The target was ribosome-binding factor A from Acholeplasmataceae, with the sequence: MSISLERLQSLFLRELAVIVNKDRKIKGQMYFNITEVRITKDRSIATIFYTILSDEKEDLERANEILNSLNKQIRLELSKKVRDIRRMPELKFKYDDTLAYGNKIDKILKELNTKTE

The starting design was a two-helix minibinder of 74 residues: SEEELKEEREELEFFERMYALKKELVEKIKEILAKARAQGNEELVKEALEYYEQFMFFYEFYKEMRAEAKAKLA

The two are predicted to dock like this:
């Protein structure tokens, strides 16, 4: 039985958060909030969205450099934790400048609160 | 050293802010779930339960990481 794309994205999200923030082999001097994982339908590419605390351009550039330099190591550690797939996707890290889930949740609440009219 | 203390304080700051953000999201998703159930919106209930599971994982994860970071500075 193959894992669904939705469940695989959720599993990647959880495991990547642990890998980048807790795994001593991978842990850099910077911390990353993993916000979303999107995997292509053919499962060849996983785009991993993240934020950091700083909005300074230098810190954003440093974050990108750290994640790119650690990409192979992160992918290796992820493959040890996700065993039931034929092939591990290529990982692509992308800064999340939208705070997408927070904004979506607030919109849903606003719509629910206006429906009682 | 000064460098190590700075790094430990930055670690604590990150996890405190992430913990607070995820705690807020958990509270909001609980409200969405309650209201969706009251309105009989079964589709939104299902969606809200998926968000709840995800946000609870991160809430607990960041809670643990915050506690560990605090212990380093004690």

The site spanned three parts of the target: an N-terminal helix (Glu6 to Lys22), a region of loops and strands presenting Tyr31, Asn33 and Leu53, and a C-terminal helix lined by Tyr101, Ile105, Ile108, Leu109 and Leu112. All structures and binding outcomes described here were computed rather than measured. Each candidate was made by mutating the best binder so far, termed the parent sequence.

## Candidate 1: K22Y/L25Y

In the binder's first helix, Lys22 only grazed target Asn33, and Leu25 lay against target Ile105. With both mutated to tyrosine, predicted binding improved, and this became the parent sequence. Tyr22 packed and hydrogen-bonded with Asn33, while Tyr25 covered target Tyr101 and Gly102. Glycine probably left room for a broad ring, although neither mutation was tested alone.

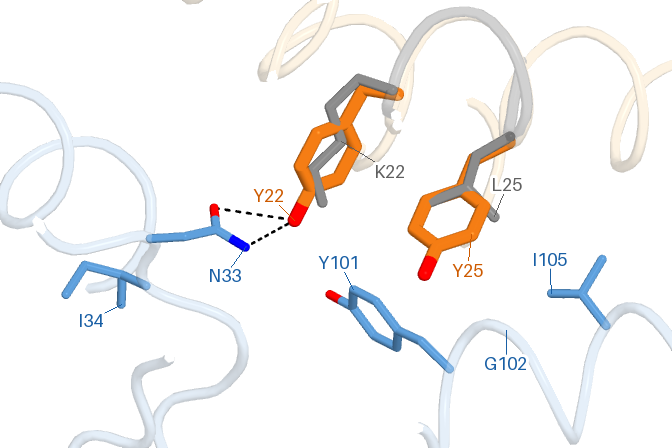
K22Y/L25Y beside target Asn33, Tyr101 and Gly102, with old side chains gray, new ones orange and target residues blue. Only one of the repeated predictions is pictured each time, with dashes for its possible hydrogen bonds; the discussion ignores those that don't recur across predictions.

## Candidate 2: E13M/F55R

Binder Glu13 touched target Leu53, and Phe55 rested on target Tyr101 and Ile105. With E13M/F55R, the complex was expected to be about as stable as before, and the parent sequence was kept. Met13 still met Leu53, and Arg55 retained only Tyr101. Binder Ile29 moved against Ile105, perhaps compensating for the missing ring.

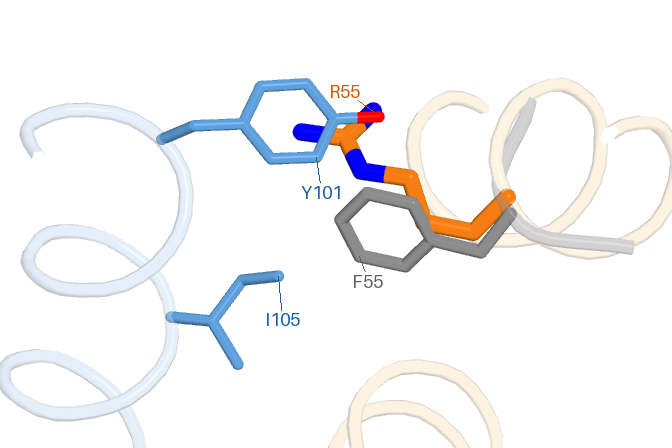
F55R beside target Tyr101 and Ile105.

## Candidate 3: Q54M/F57D

In the binder's second helix, Gln54 touched target Leu13 and hydrogen-bonded to target Tyr101, while Phe57 lay along target Arg14. The variant was predicted to bind far less strongly than the parent sequence and was discarded. The binder shifted, placing Met54 against target Thr98, Leu99 and Tyr101. Asp57 found no lasting partner, suggesting that a charge opposite to arginine's could not replace the ring's packing.

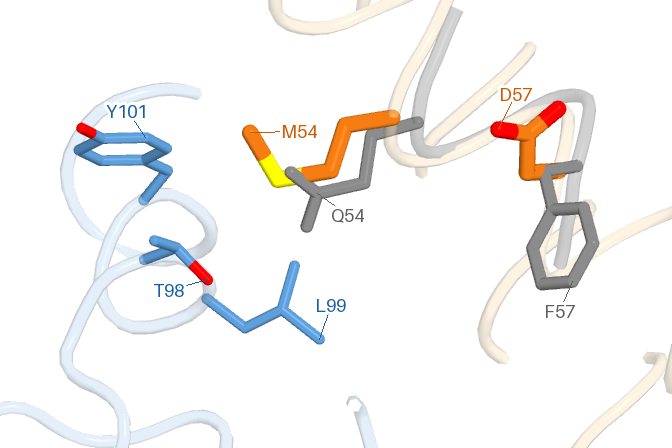
Q54M/F57D near target Thr98, Leu99 and Tyr101, with the old binder laid onto the new pose.

## Candidate 4: Y25I/F57Q

These mutations removed the binder rings covering target Tyr101 and Gly102 (Tyr25) and target Arg14 (Phe57). The modelled variant associated less readily and was not retained. Ile25 scarcely reached target Ile105, and Gln57 held no contact. A new salt bridge from binder Glu68 to target Lys22 apparently could not offset the lost aromatic surface.

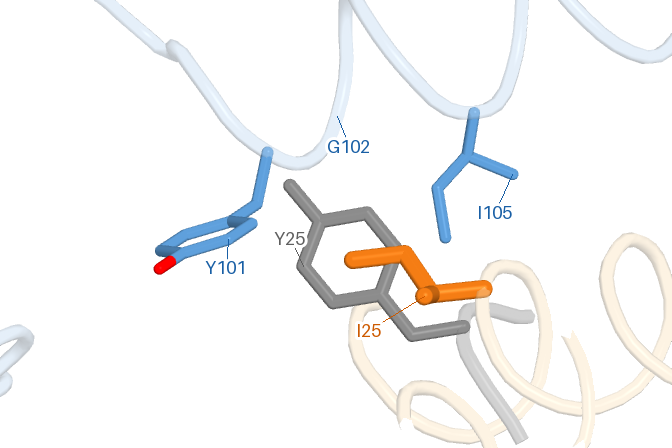
Y25I beside target Tyr101, Gly102 and Ile105.

## Candidate 5: R17Q/I32L/M65E

Binder Arg17 touched target Leu53, Met65 touched target Lys22, and Ile32 sat among target Ile105, Ile108, Leu109 and Leu112. Predicted binding held steady with the three mutations, leaving the parent sequence in place. Gln17 kept its contact, Glu65 added a salt bridge to Lys22, and Leu32 lay farther along the target helix, on Leu112, Asn113 and Thr116. The new charge pair may have balanced poorer hydrophobic packing.

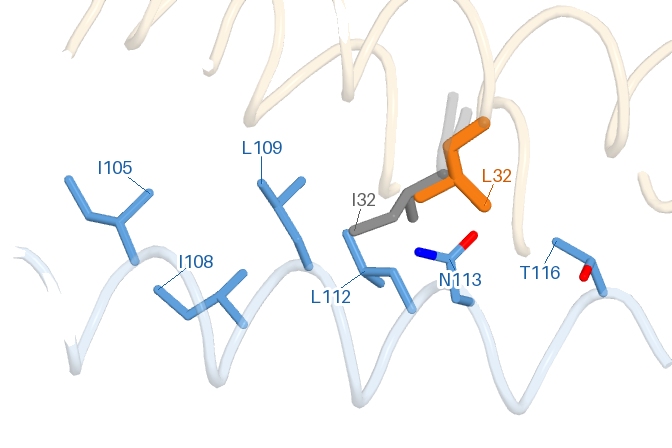
I32L along the target helix from Ile105 to Thr116.

## Candidate 6: R9E/E13A/Y25L/F57H

Binder Arg9 had no regular partner, whereas Glu13 met target Leu53, Tyr25 target Tyr101 and Gly102, and Phe57 target Arg14. The mutated complex was computed to be much less stable, and the candidate was dropped. Glu9 and Ala13 made no lasting contact, Leu25 returned to target Ile105, and His57 stayed on Arg14. Losing the same two large rings as in candidate 4 was a plausible cause, though not an isolated one.

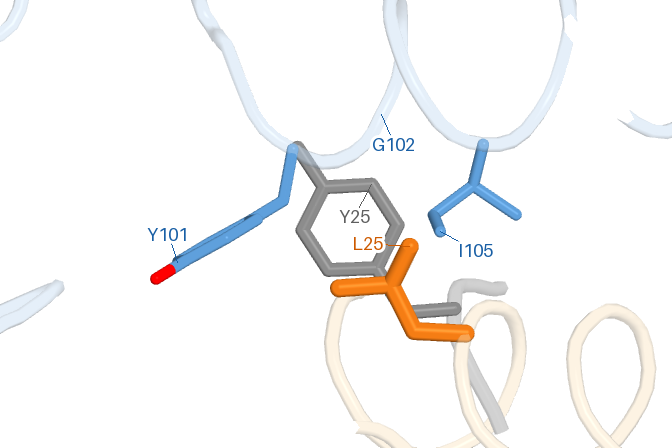
Y25L beside target Tyr101, Gly102 and Ile105.

## Candidate 7: Y51D/F55N

Binder Tyr51 and Phe55 both leaned on target Tyr101 and Ile105, and Tyr51 also hydrogen-bonded to target Lys104. The variant was predicted to bind more strongly and became the parent sequence. Asp51 made only glancing contact, but Asn55 packed and hydrogen-bonded with Tyr101, and binder Tyr25 and Ile29 closed onto Ile105. Smaller residues on the second helix may have let the first seat more closely.

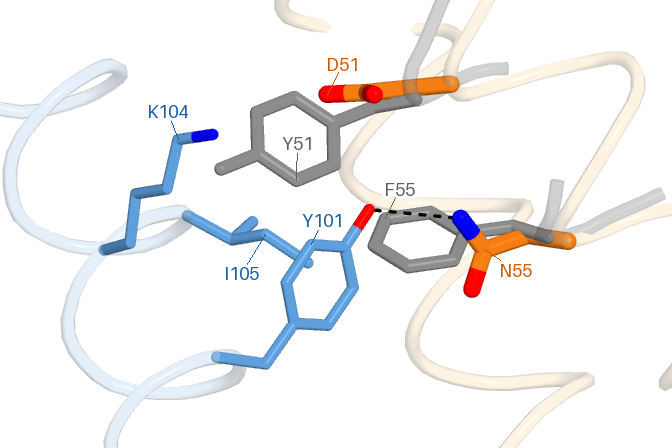
Y51D/F55N beside target Tyr101, Lys104 and Ile105.

## Candidate 8: M18S/K28I

Binder Met18 covered target Asn33, while Lys28 lay across target Ile105 and Leu109 and formed a salt bridge with target Asp106. This variant was expected to associate less readily and was set aside. Ile28 preserved the packing but not the salt bridge, Ser18 hardly reached Asn33, and binder Tyr22 also lost its packing there. Either the missing charge or the reduced cover could have been responsible.

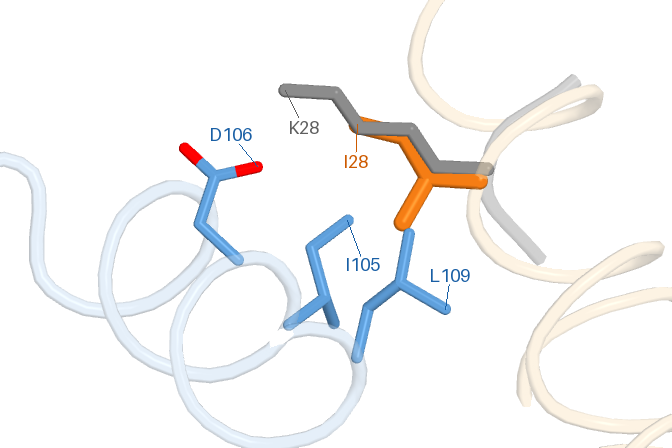
K28I beside target Ile105, Asp106 and Leu109.

## Candidate 9: R17K/M18F/E50K

Binder Arg17 rested on target Leu53 and Met18 on target Asn33. Glu50, near target Glu6 in the starting design, now lacked a consistent partner. Computed binding improved, and all three mutations were carried forward. Lys17 added a hydrogen bond to the Leu53 backbone, Phe18 lay against Asn33, and Lys50 formed a salt bridge with Glu6. Both polar links probably helped, although the ring may also have contributed.

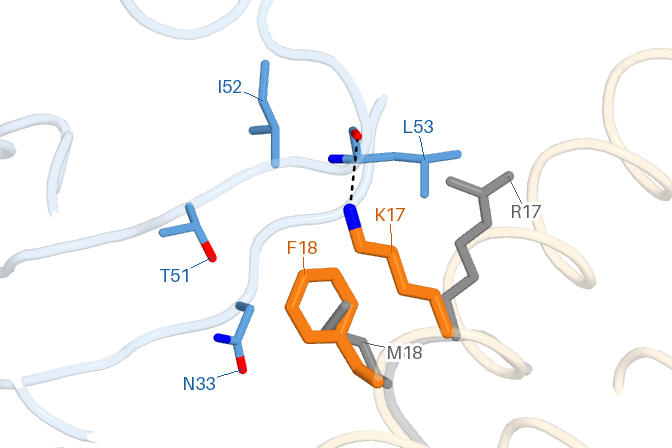
M18F and R17K beside target Asn33, Thr51, Ile52 and Leu53.

## Candidate 10: F14H/Y22A/F61H

Binder Phe14 contacted target Tyr31, Phe32 and Asn33, Tyr22 bonded to Asn33, and Phe61 covered target Ala17, Val18 and Asn21. With all three replaced, the modelled complex was less stable, and the parent sequence stood. The binder moved, with His14 bonding to the backbone of target Gly28 and Gln29, His61 bonding to Gln29, and Ala22 leaving Asn33. The phenylalanines had probably anchored the pose in a way the more polar histidines could not.

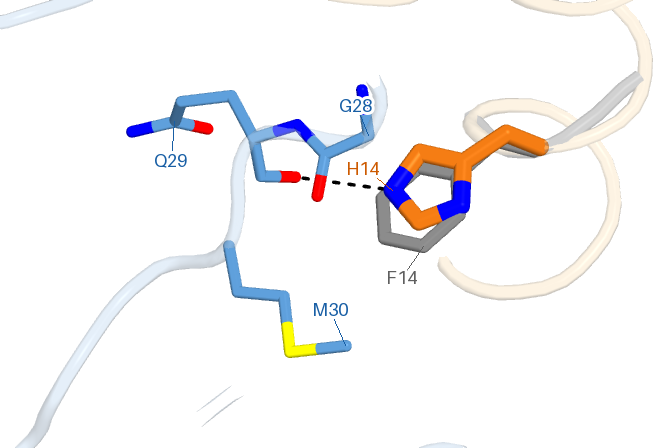
F14H near target Gly28, Gln29 and Met30, with the old binder laid onto the new pose.

## Candidate 11: F15Y/D51Y/N55F

Binder Phe15 touched target Asn21 and Tyr31, while Asp51 and Asn55, here reverted, met target Tyr101. The variant was predicted to bind less strongly and was rejected. The restored rings regained contact with target Lys104 and Ile105, but the Asn55 hydrogen bond disappeared, as did those of binder Lys17 and Tyr22, and Tyr15 lost Asn21. Bulk at 51 and 55 may again have hindered the seating of the first helix.

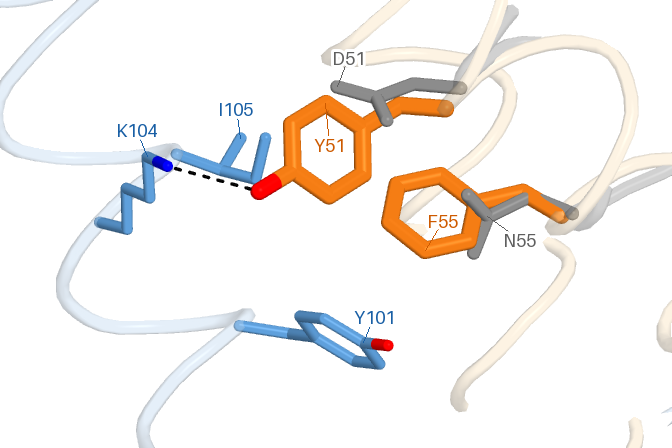
D51Y/N55F beside target Tyr101, Lys104 and Ile105.

## Candidate 12: E10W/F18T/Q39L/F61M

Binder Glu10 had no stable contact, Phe18 lay on target Asn33, Gln39 bonded to the backbone of target Leu112, and Phe61 spanned target Ala17, Val18 and Asn21. The variant was computed to associate less readily and was not kept. Trp10 reached target Met30, Tyr31 and Leu53, and Thr18 still touched Asn33, but Leu39 lost the hydrogen bond and Met61 lost Asn21. New peripheral packing apparently did not repay these losses.

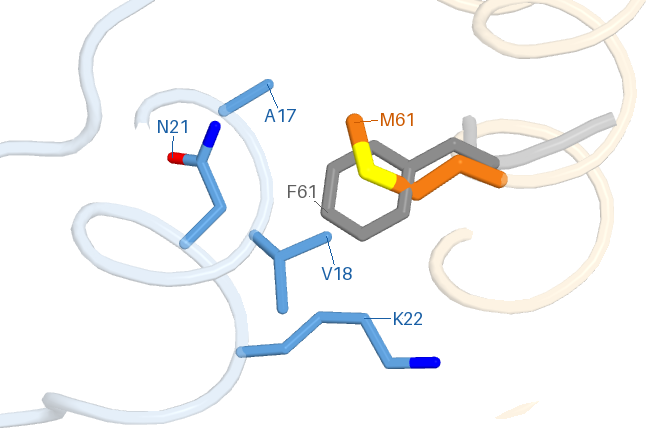
F61M beside target Ala17, Val18, Asn21 and Lys22.

## Candidate 13: E11M/Y22S

Binder Glu11 and Tyr22 packed and hydrogen-bonded with target Tyr31 and Asn33, respectively. Predicted binding was essentially unchanged by their mutation, and the parent sequence remained. Met11 kept only the packing on Tyr31, and Ser22 fell out of contact. Neither hydrogen bond therefore seemed essential, unless methionine packing concealed a loss.

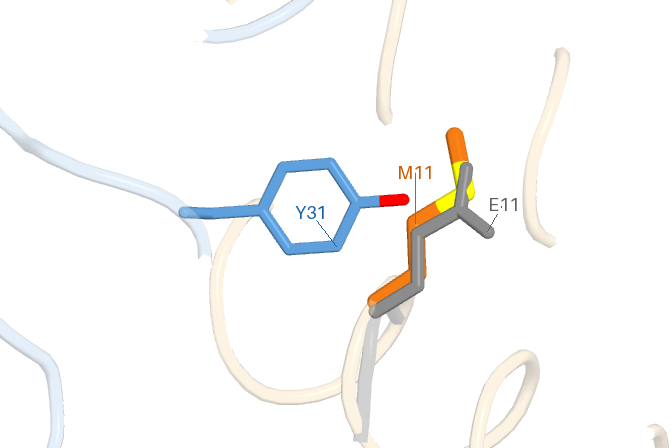
E11M beside target Tyr31.

## Candidate 14: Y62T/K72D

Binder Tyr62 hydrogen-bonded to target Asn33, whereas Lys72 made no persistent contact. With Y62T/K72D, the complex was expected to be far less stable, and the mutations were discarded. Neither new residue engaged the target. Threonine was presumably too short to reach Asn33, which made Y62T the likelier cause, but one lost bond did not fully explain so large a drop.

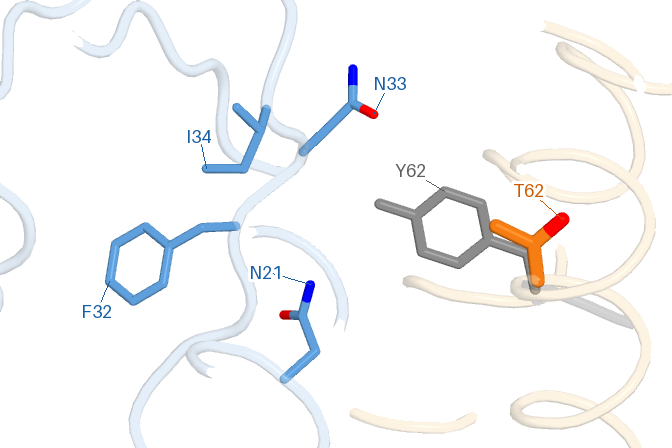
Y62T near target Asn21, Phe32, Asn33 and Ile34.

## Candidate 15: Y25L/K50E/D51Y

Three binder positions reverted: Tyr25, which covered target Tyr101, Gly102 and Ile105; Lys50, paired with target Glu6; and Asp51, against Tyr101. The modelled variant bound less strongly and was not adopted. Leu25 kept only Ile105, and Glu50 placed a like charge near Glu6. These changes probably outweighed the hydrogen bond that Tyr51 regained with target Lys104.

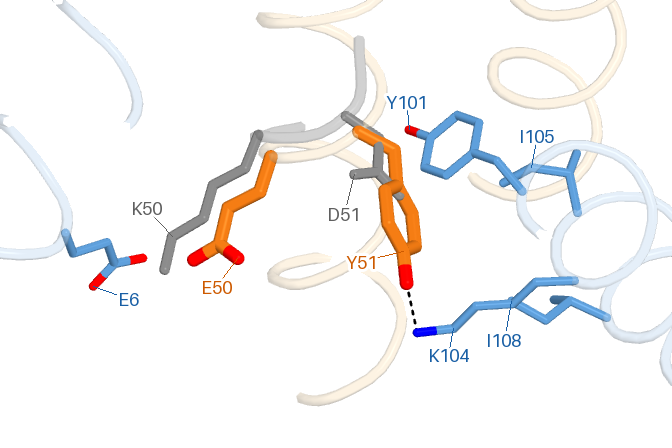
D51Y and K50E near target Glu6, Tyr101, Lys104 and Ile105.

## Candidate 16: L44Y/F58L

Binder Leu44 sat against target Ile108 and Leu112, and Phe58 against target Leu13 and Ala17. The variant was predicted to associate about as readily as the parent sequence, which was retained. Tyr44 kept both contacts and added a hydrogen bond to target Glu111, while Leu58 held only Leu13. Either both positions were tolerant or a gain and a loss cancelled.

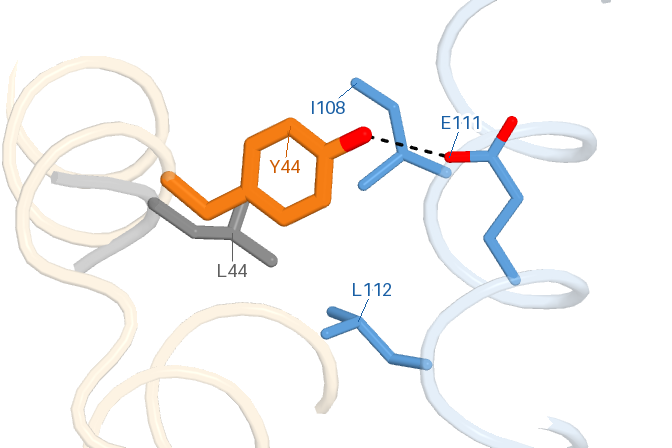
L44Y beside target Ile108, Glu111 and Leu112.

## Candidate 17: E8K/E13A/F57W/F58L

Binder Glu8 had no regular partner, Glu13 touched target Leu53, Phe57 target Arg14, and Phe58 target Leu13 and Ala17. Predicted binding improved, and the four mutations were adopted. Trp57 spanned target Arg14 and Val18, and binder Gln54 moved to touch target Ser10 and hydrogen-bond to Arg14. Lys8 stayed unengaged, Ala13 only brushed Leu53, and Leu58 kept Leu13, so the larger ring was the likeliest, though unproven, source of the gain.

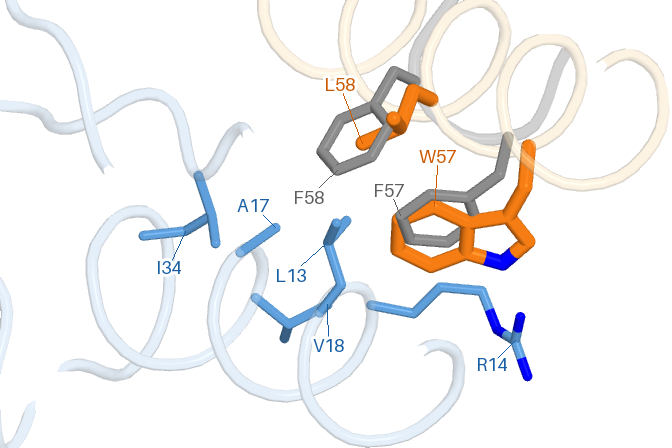
F57W/F58L beside target Leu13, Arg14, Ala17 and Val18.

## The resulting interface

Candidate 17 was the best design overall, with a confidently modelled interface and far better predicted binding than the start. It carried E8K/E13A/R17K/M18F/K22Y/L25Y/E50K/Y51D/F55N/F57W/F58L, giving the sequence: SEEELKEKREELAFFEKFYALYKEYVEKIKEILAKARAQGNEELVKEALKDYEQNMWLYEFYKEMRAEAKAKLA

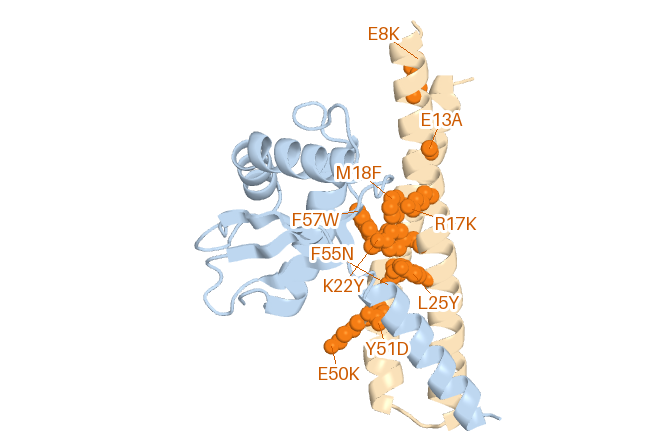
The final complex, with the target pale blue, the binder pale orange and side chains that differ from the start as orange spheres.

Because mutations always came in groups, preferences at single positions remained inferences. Against the target's loops and strands, the predictions favored binder phenylalanines at 14, 15 and 18, Tyr62 bonding to target Asn33, and Lys17 reaching the backbone of target Leu53. Along the target's N-terminal helix, they favored large rings at binder positions 57 and 61, with a positive charge at 50 opposite target Glu6. On the target's C-terminal helix, they favored binder Tyr25 over target Gly102, Lys28 beside target Asp106, aliphatic packing from 29 and 32, and small polar residues at 51 and 55.

Binder positions 11, 13, 22, 44 and 58 appeared more tolerant. The predictions disfavored small or polar replacements at 14, 18, 57 and 61, removal of the tyrosines at 25 and 62, and a return to bulky aromatic residues at 51 and 55.